The target is a PEP-CTERM protein-sorting domain-containing protein from Burkholderiales.

Target sequence: MAAHGSAHATAGVWDSAALGYSGNGSNSANAWITTPGAGNSYAEWNVILSYPTDNTPDIAGAGTLTELTGGAFPTSGGNIYGLGGPTSFQVDLAGSTTGLWEVYLRVGTQGSIALEEATLNGVSATRVLTYDNVITGGFGGAEQESLWKWTLAGTGNWVFNFGASAAHMSLDQIAVYAVQQAPAVPEPQTWALMGAGLGAMALVRRRRQAR

Starting minibinder sequence: DEEKVKEAIEKIKENYKKHGKKPKLPDKYKITDKLVVAGIFNLLTDKIVVQIVDGDKSTIFSVGLD

Modelled complex:
């Protein structure tokens, strides 16, 4: 896709700078999307109080966030903090068995940074940073917002995996969003069949007129 | 320096008790270039997880707010 068009099927919504939104690190109570588009799947966690699994996203539909290592904990700030090692997360989002989808994972963190690669149904993508600010609190690092994008056919569910590059990542906000692409223009065989049908109708008219 | 480490731990406890702060990162006190004390509140245990970093060594334990 063009550098602008494909990453932004609803791009203004997910580009923090384009929305005048400089980041959501210490203020994760601000939702990224409060009214997702009809027919799309969405889940957002802003205050993460359940561990190792949070199946009650703060915004919109059904989704499950799970920390896989078991070595992290929920903090009084509503984050999941990885003290002794890098954390690893899975998000499950219900999906469709049909259609072509642009699917997004958006993650807000403080401290150690997220790994550049995440997977959706085993397919890798490399993140784009939509916010990046050096911090001195805690053990240093950065306050970041990361965005991953995939274009995939629906298989009934979306399974995301992402993680920390090191110990001391504070996971603050996560959203997952699947947006269906518009139907493709009919293929040339379809045009050929339509042409054959019109031709058959023309032949029927000629026979009726022939006399 | 054991006294400065104890003082840092008490400051971390007091910060959580007195101010009601809900930080997203550990409170960190640098005692020397190589000696750091940090703490962050764990909701599962209702205790502060304290980490003392002394050069290459790290000690982790929990304390109550009391």

All structures and binding outcomes here were predicted by computation, and none was measured in an experiment.

The first trial made L44V in a binder loop, where leucine rested against target residues Y51 and P74. Predicted binding was greatly reduced, and the starting design was kept. Valine touched P74 but not Y51, suggesting that it was too short to reach the aromatic ring.

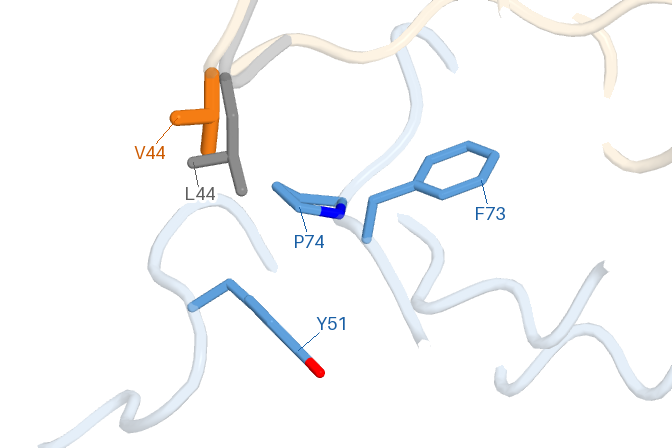
L44V beside target Y51, F73 and P74, with the old side chain in gray, the new one in orange and target residues in blue. Each close-up shows one of several predicted models, with close polar atoms joined by dashes; only those that persist from model to model count as bonds in the text.

Trial 2 combined P23T and I40S. The loop proline grazed target S76 and G77, while the isoleucine, on strand 2, lay against target F73, T75 and Y81. The pair ranked far worse and was dropped. No reliable bound structure emerged. Removing a hydrophobic group from between aromatic rings may have been costly, as may loosening the loop.

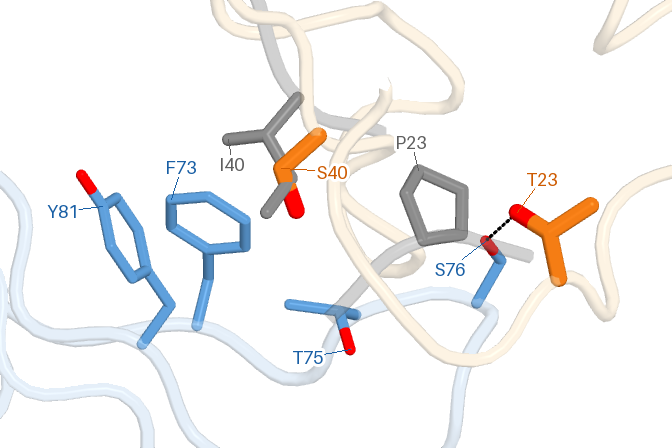
I40S and P23T with target F73, T75, S76 and Y81.

In trial 3, V53I lengthened a strand 3 residue that had no consistent contact with the target. The mutation was predicted to be advantageous and was carried forward. Isoleucine reached target F139, probably thanks to its extra carbon. Elsewhere, the backbone of binder P23 gained hydrogen bonds to target T75 and G77, and binder Q51 gained one to target H168, although binder F41 left target S76.

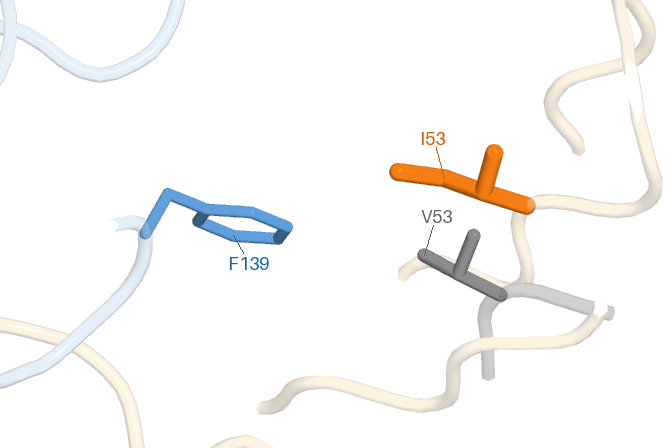
V53I with target F139.

Trial 4 tested L44F at the loop leucine that met target Y51 and P74. Predicted affinity decreased sharply relative to the best design so far, so leucine stayed. The binder could not be placed with confidence, perhaps because a rigid ring was too bulky for this spot.

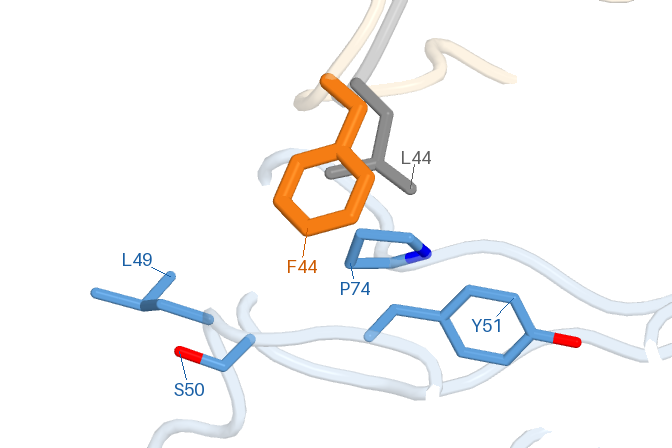
L44F among target L49, S50, Y51 and P74.

Trial 5 introduced V49N on strand 3, where valine touched target F73 and L83. It ranked better, and the best design so far now held V53I and V49N. Asparagine stayed against F73 without touching L83, and binder F41 returned to target S76. A small polar amide may suit this position better than a branched hydrocarbon, though the contacts did not clearly explain the gain.

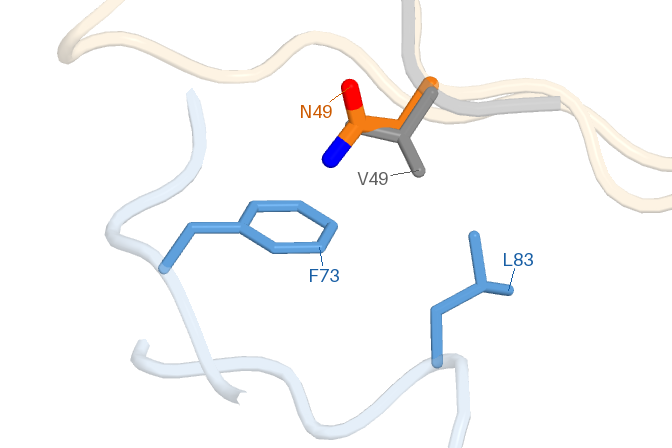
V49N next to target F73 and L83.

Trial 6 paired L25M with Q51L. The loop leucine contacted target Q110 and G137, and the strand 3 glutamine touched target L83 and hydrogen-bonded to target H168. Together they were predicted to be severely damaging, and neither was kept. Methionine lay against target Y81, Q110 and G111, while the new leucine retained L83 but could not form the hydrogen bond. Either the shifted loop contacts or the missing bond could have been responsible.

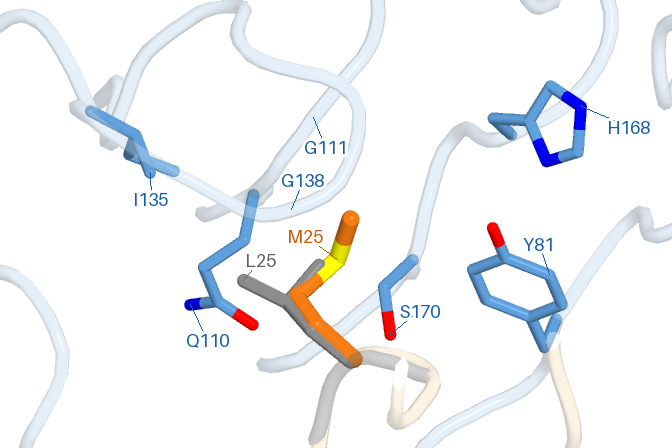
L25M with nearby target residues, including Y81, Q110 and G111.

Trial 7 made F41T on strand 2 and I60L on strand 4, where the old residues touched target S76 and L83, respectively. Predicted binding was essentially unchanged, and the best design so far stood. Threonine hydrogen-bonded to the side chain and backbone of S76, and leucine reached target G84 as well as L83. Binder K24 gained a hydrogen bond to target S28 and binder P26 met target G138, but binder I40 lost target Y81. The gains and losses may have offset each other.

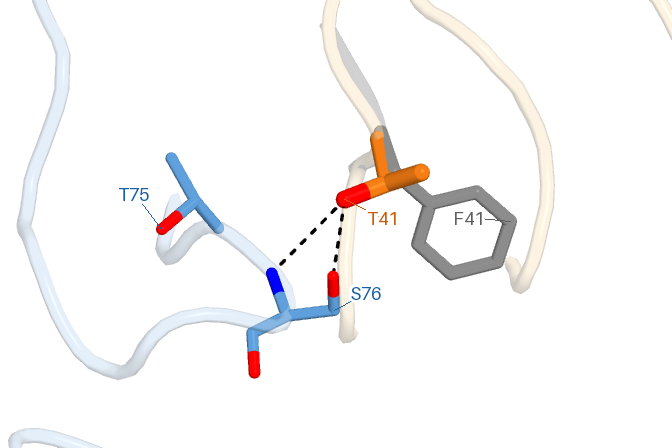
F41T beside target T75 and S76.

In trial 8, N42L replaced a strand 2 asparagine lying against target F73, and I60T replaced the isoleucine on target L83. The variant ranked far worse and was set aside. It gave no dependable model of the complex. Position 42 may need a polar side chain, or position 60 a hydrophobic one, but the trial could not separate these ideas.

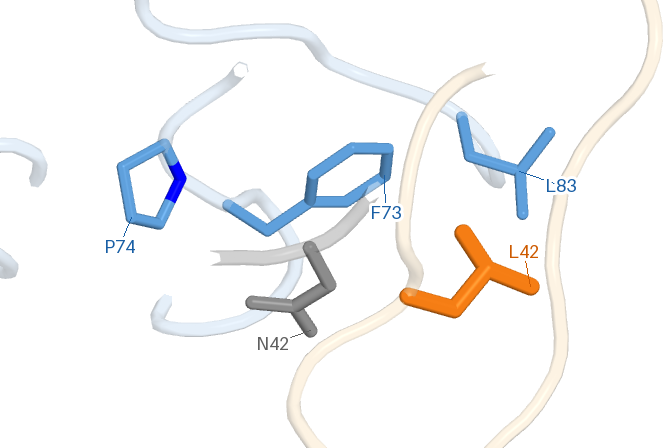
N42L with target F73, P74 and L83.

Trial 9 joined I40E, at the isoleucine facing target F73, T75 and Y81, with L44F, at the leucine facing target Y51 and P74. Predicted binding was much reduced, and both were discarded. There was no trustworthy binding arrangement to inspect. L44F had done the same alone, so any added cost of placing a charge among aromatic rings remained unknown.

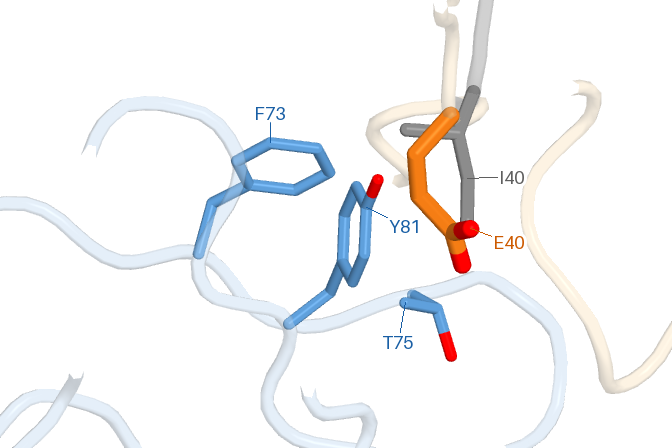
I40E facing target F73, T75 and Y81.

The mutation in trial 10 was L25S, at the loop residue touching target Q110 and G137. It was predicted to be highly damaging and was not retained. Serine only brushed target I135, G137 and G138. Binder K24 picked up target S26, and binder P26 formed a backbone hydrogen bond with target G138, but these apparently could not replace the close fit of leucine.

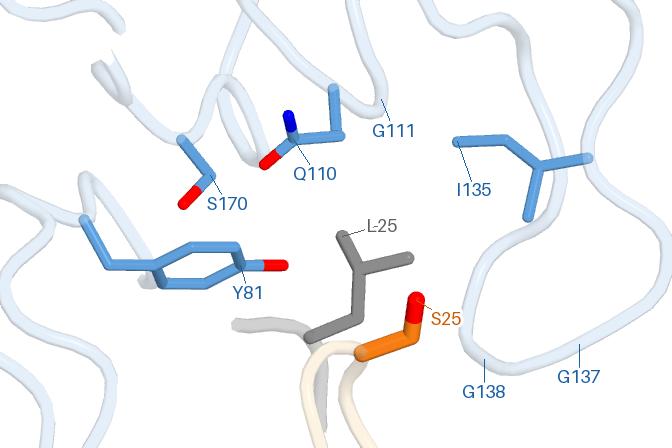
L25S with surrounding target residues, including Q110, I135, G137 and G138.

Trial 11 altered strand 2 with A38Y and I40V. Alanine had touched target F139, and isoleucine target F73, T75 and Y81. A large decrease in predicted affinity ruled the pair out. Tyrosine reached target H168 as well as F139, while valine lost T75. Binder I53 lost target F139, binder K24 lost target N79, and binder L25 traded target G137 for I135 and F139. The large ring may have crowded its neighbors, though its effect was not isolated.

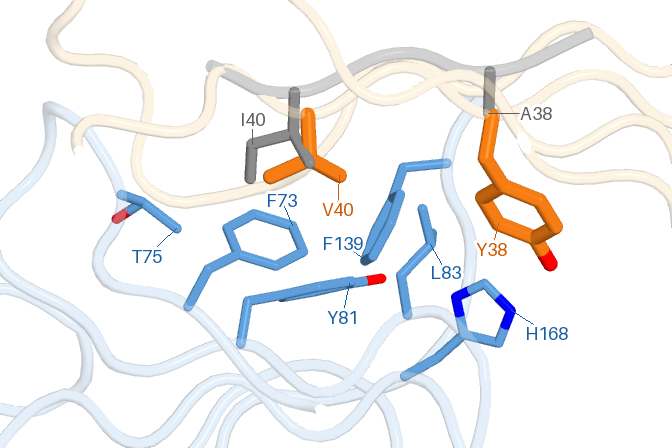
I40V and A38Y with target F73, T75, Y81, L83, F139 and H168.

Trial 12 combined I40V with L44S, shortening the residues that covered target F73, T75 and Y81 and target Y51 and P74, respectively. This ranked worse and was not adopted. Valine kept the isoleucine's partners, but serine touched only P74. Binder K22 also lost target S76, and the binder K24 backbone lost its hydrogen bond to target S170. Losing Y51 plausibly contributed, although the contacts did not explain why the setback was smaller than with L44V alone.

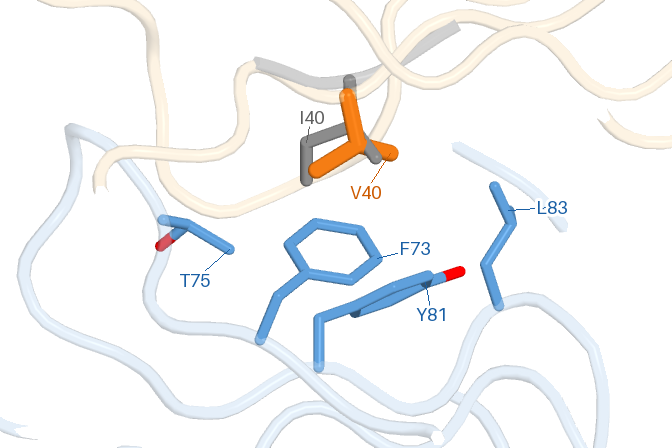
I40V near target F73, T75, Y81 and L83.

In trial 13, L44D changed the leucine on target Y51 and P74, while N49V reverted the asparagine on target F73. Predicted binding was strongly reduced, leaving the best design so far in place. Aspartate touched only P74, and valine regained target L83. Binder Q51 lost both L83 and its hydrogen bond to target H168, and binder K28 lost target F139. Both mutations probably contributed, since one put a charge at a hydrophobic contact and the other undid an earlier gain.

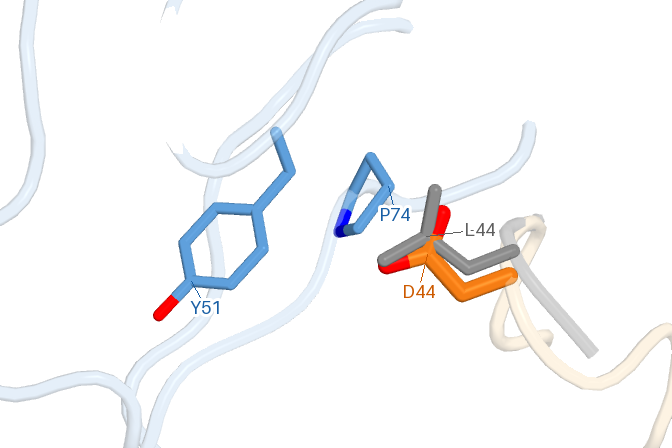
L44D beside target Y51 and P74.

Trial 14 made A38D at the strand 2 alanine resting on target F139. The design ranked far worse, so alanine remained. Aspartate still touched F139, but binder K28 no longer did, and binder L25 lost target G137. A carboxylate probably paid a price for shedding water beside the nonpolar ring.

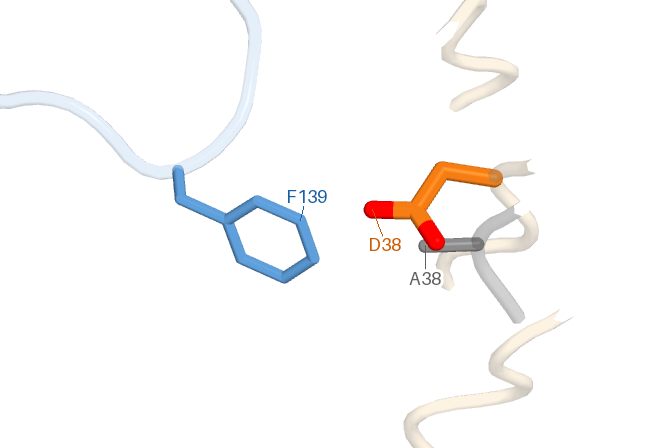
A38D with target F139.

Trial 15 brought together K24Y and N42M. The loop lysine formed a salt bridge with target D172, touched target N79 and hydrogen-bonded through its backbone to target S170, and the asparagine lay on target F73. The combination was predicted to be very damaging and was dropped. The binder's placement was too uncertain to assign contacts. Tyrosine could not have preserved the salt bridge, a likely cost, but methionine at position 42 may also have mattered.

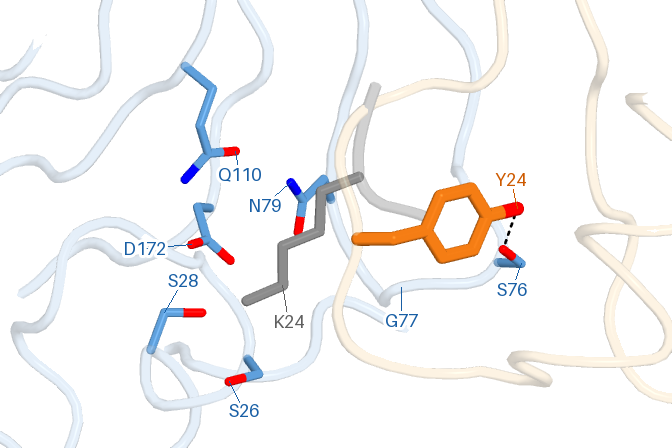
K24Y with neighboring target residues, including S28, N79 and D172.

In trial 16, N49I replaced the strand 3 asparagine next to target F73. Predicted affinity decreased greatly, and asparagine was retained. Isoleucine touched target F73 and L83, while binder Q51 lost L83 and its hydrogen bond to target H168, as in trial 13. A branched hydrophobic residue here may compete with Q51 for space, although valine had coexisted with that hydrogen bond in trial 3.

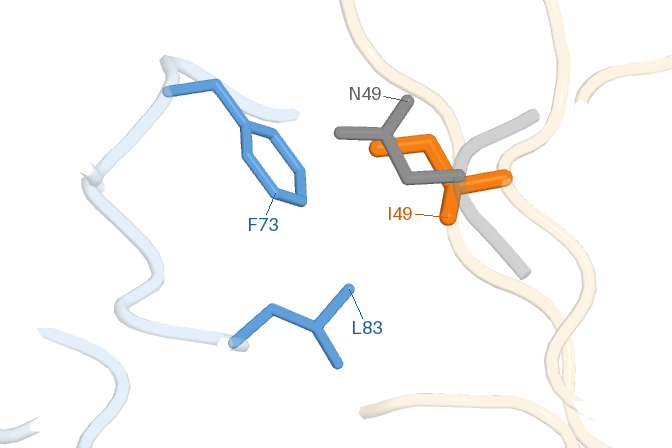
N49I next to target F73 and L83.

Trial 17 tested N42G, removing the strand 2 side chain that met target F73. It ranked far worse than the best design so far and went no further. No convincing complex was obtained. Glycine may have both given up the contact and made the strand too flexible.

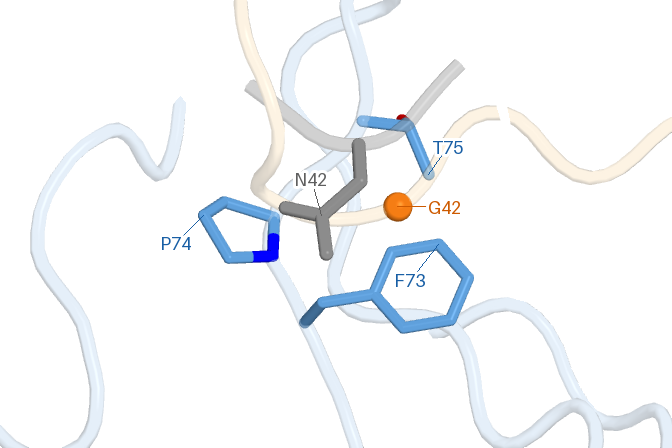
The N42G variant laid onto the earlier design's pose, with target F73, P74 and T75.

Trial 18 paired Y16N, in helix 1 where tyrosine only skimmed target S76, with N42D, at the asparagine on target F73. Predicted binding was improved, and both mutations were kept. Binder N16 made no persistent target contact, binder D42 stayed on F73, and binder F41 lost target S76. Aspartate preserved the size and polar character of asparagine, which may be why it fitted, but the contacts did not explain the gain and neither mutation could be credited alone.

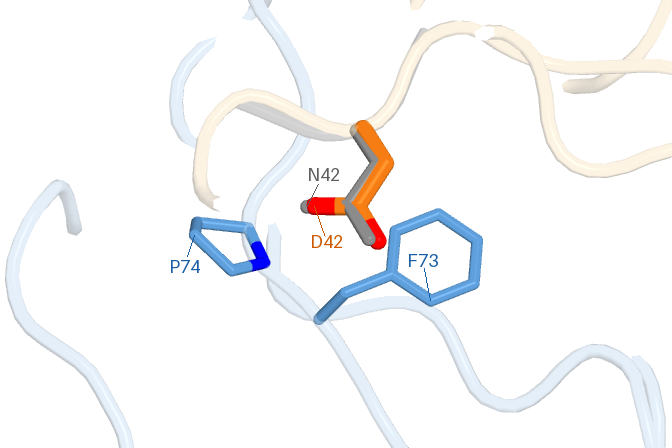
N42D beside target F73 and P74.

The best design overall carried Y16N, N42D, V49N and V53I. It ranked far better than the start, and its interface was predicted with confidence.

Final sequence: DEEKVKEAIEKIKENNKKHGKKPKLPDKYKITDKLVVAGIFDLLTDKINVQIIDGDKSTIFSVGLD

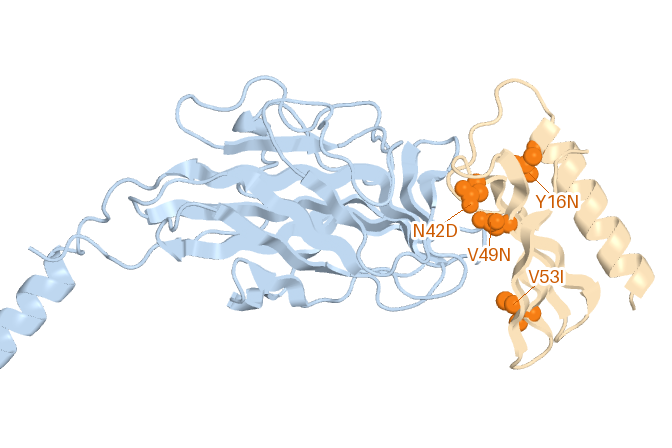
The whole final complex, with the target in pale blue, the binder in pale orange and side chains that differ from the start as orange spheres.

The predictions favored a binder that covered the target's aromatic residues with closely sized hydrophobic side chains. That meant isoleucine at binder position 40 against target F73, T75 and Y81, leucine at 44 reaching target Y51 and P74, and alanine at 38 with isoleucine at 53 on target F139. They also favored leucine at 25 against target Q110 and G137. Among polar residues, they preferred asparagine at 49 and accepted asparagine or aspartate at 42, both beside target F73. Lysine at 24, paired with target D172, and glutamine at 51, bonded to target H168, appeared worth keeping, though each was changed only alongside another mutation. Backbone hydrogen bonds from binder P23 and L43 to target P74, T75 and G77 further supported the modelled interface.

The predictions disfavored shorter or bulkier residues at binder position 44, serine at 25, a negative charge at 38, glycine at 42 and branched hydrophobic residues at 49. Paired mutations also cast doubt on smaller or polar residues at 40, a large ring at 38 and hydrophobic residues at 42. F41T and I60L together were predicted to be tolerated, but their added hydrogen bonds and contacts did not yield a better-ranked design.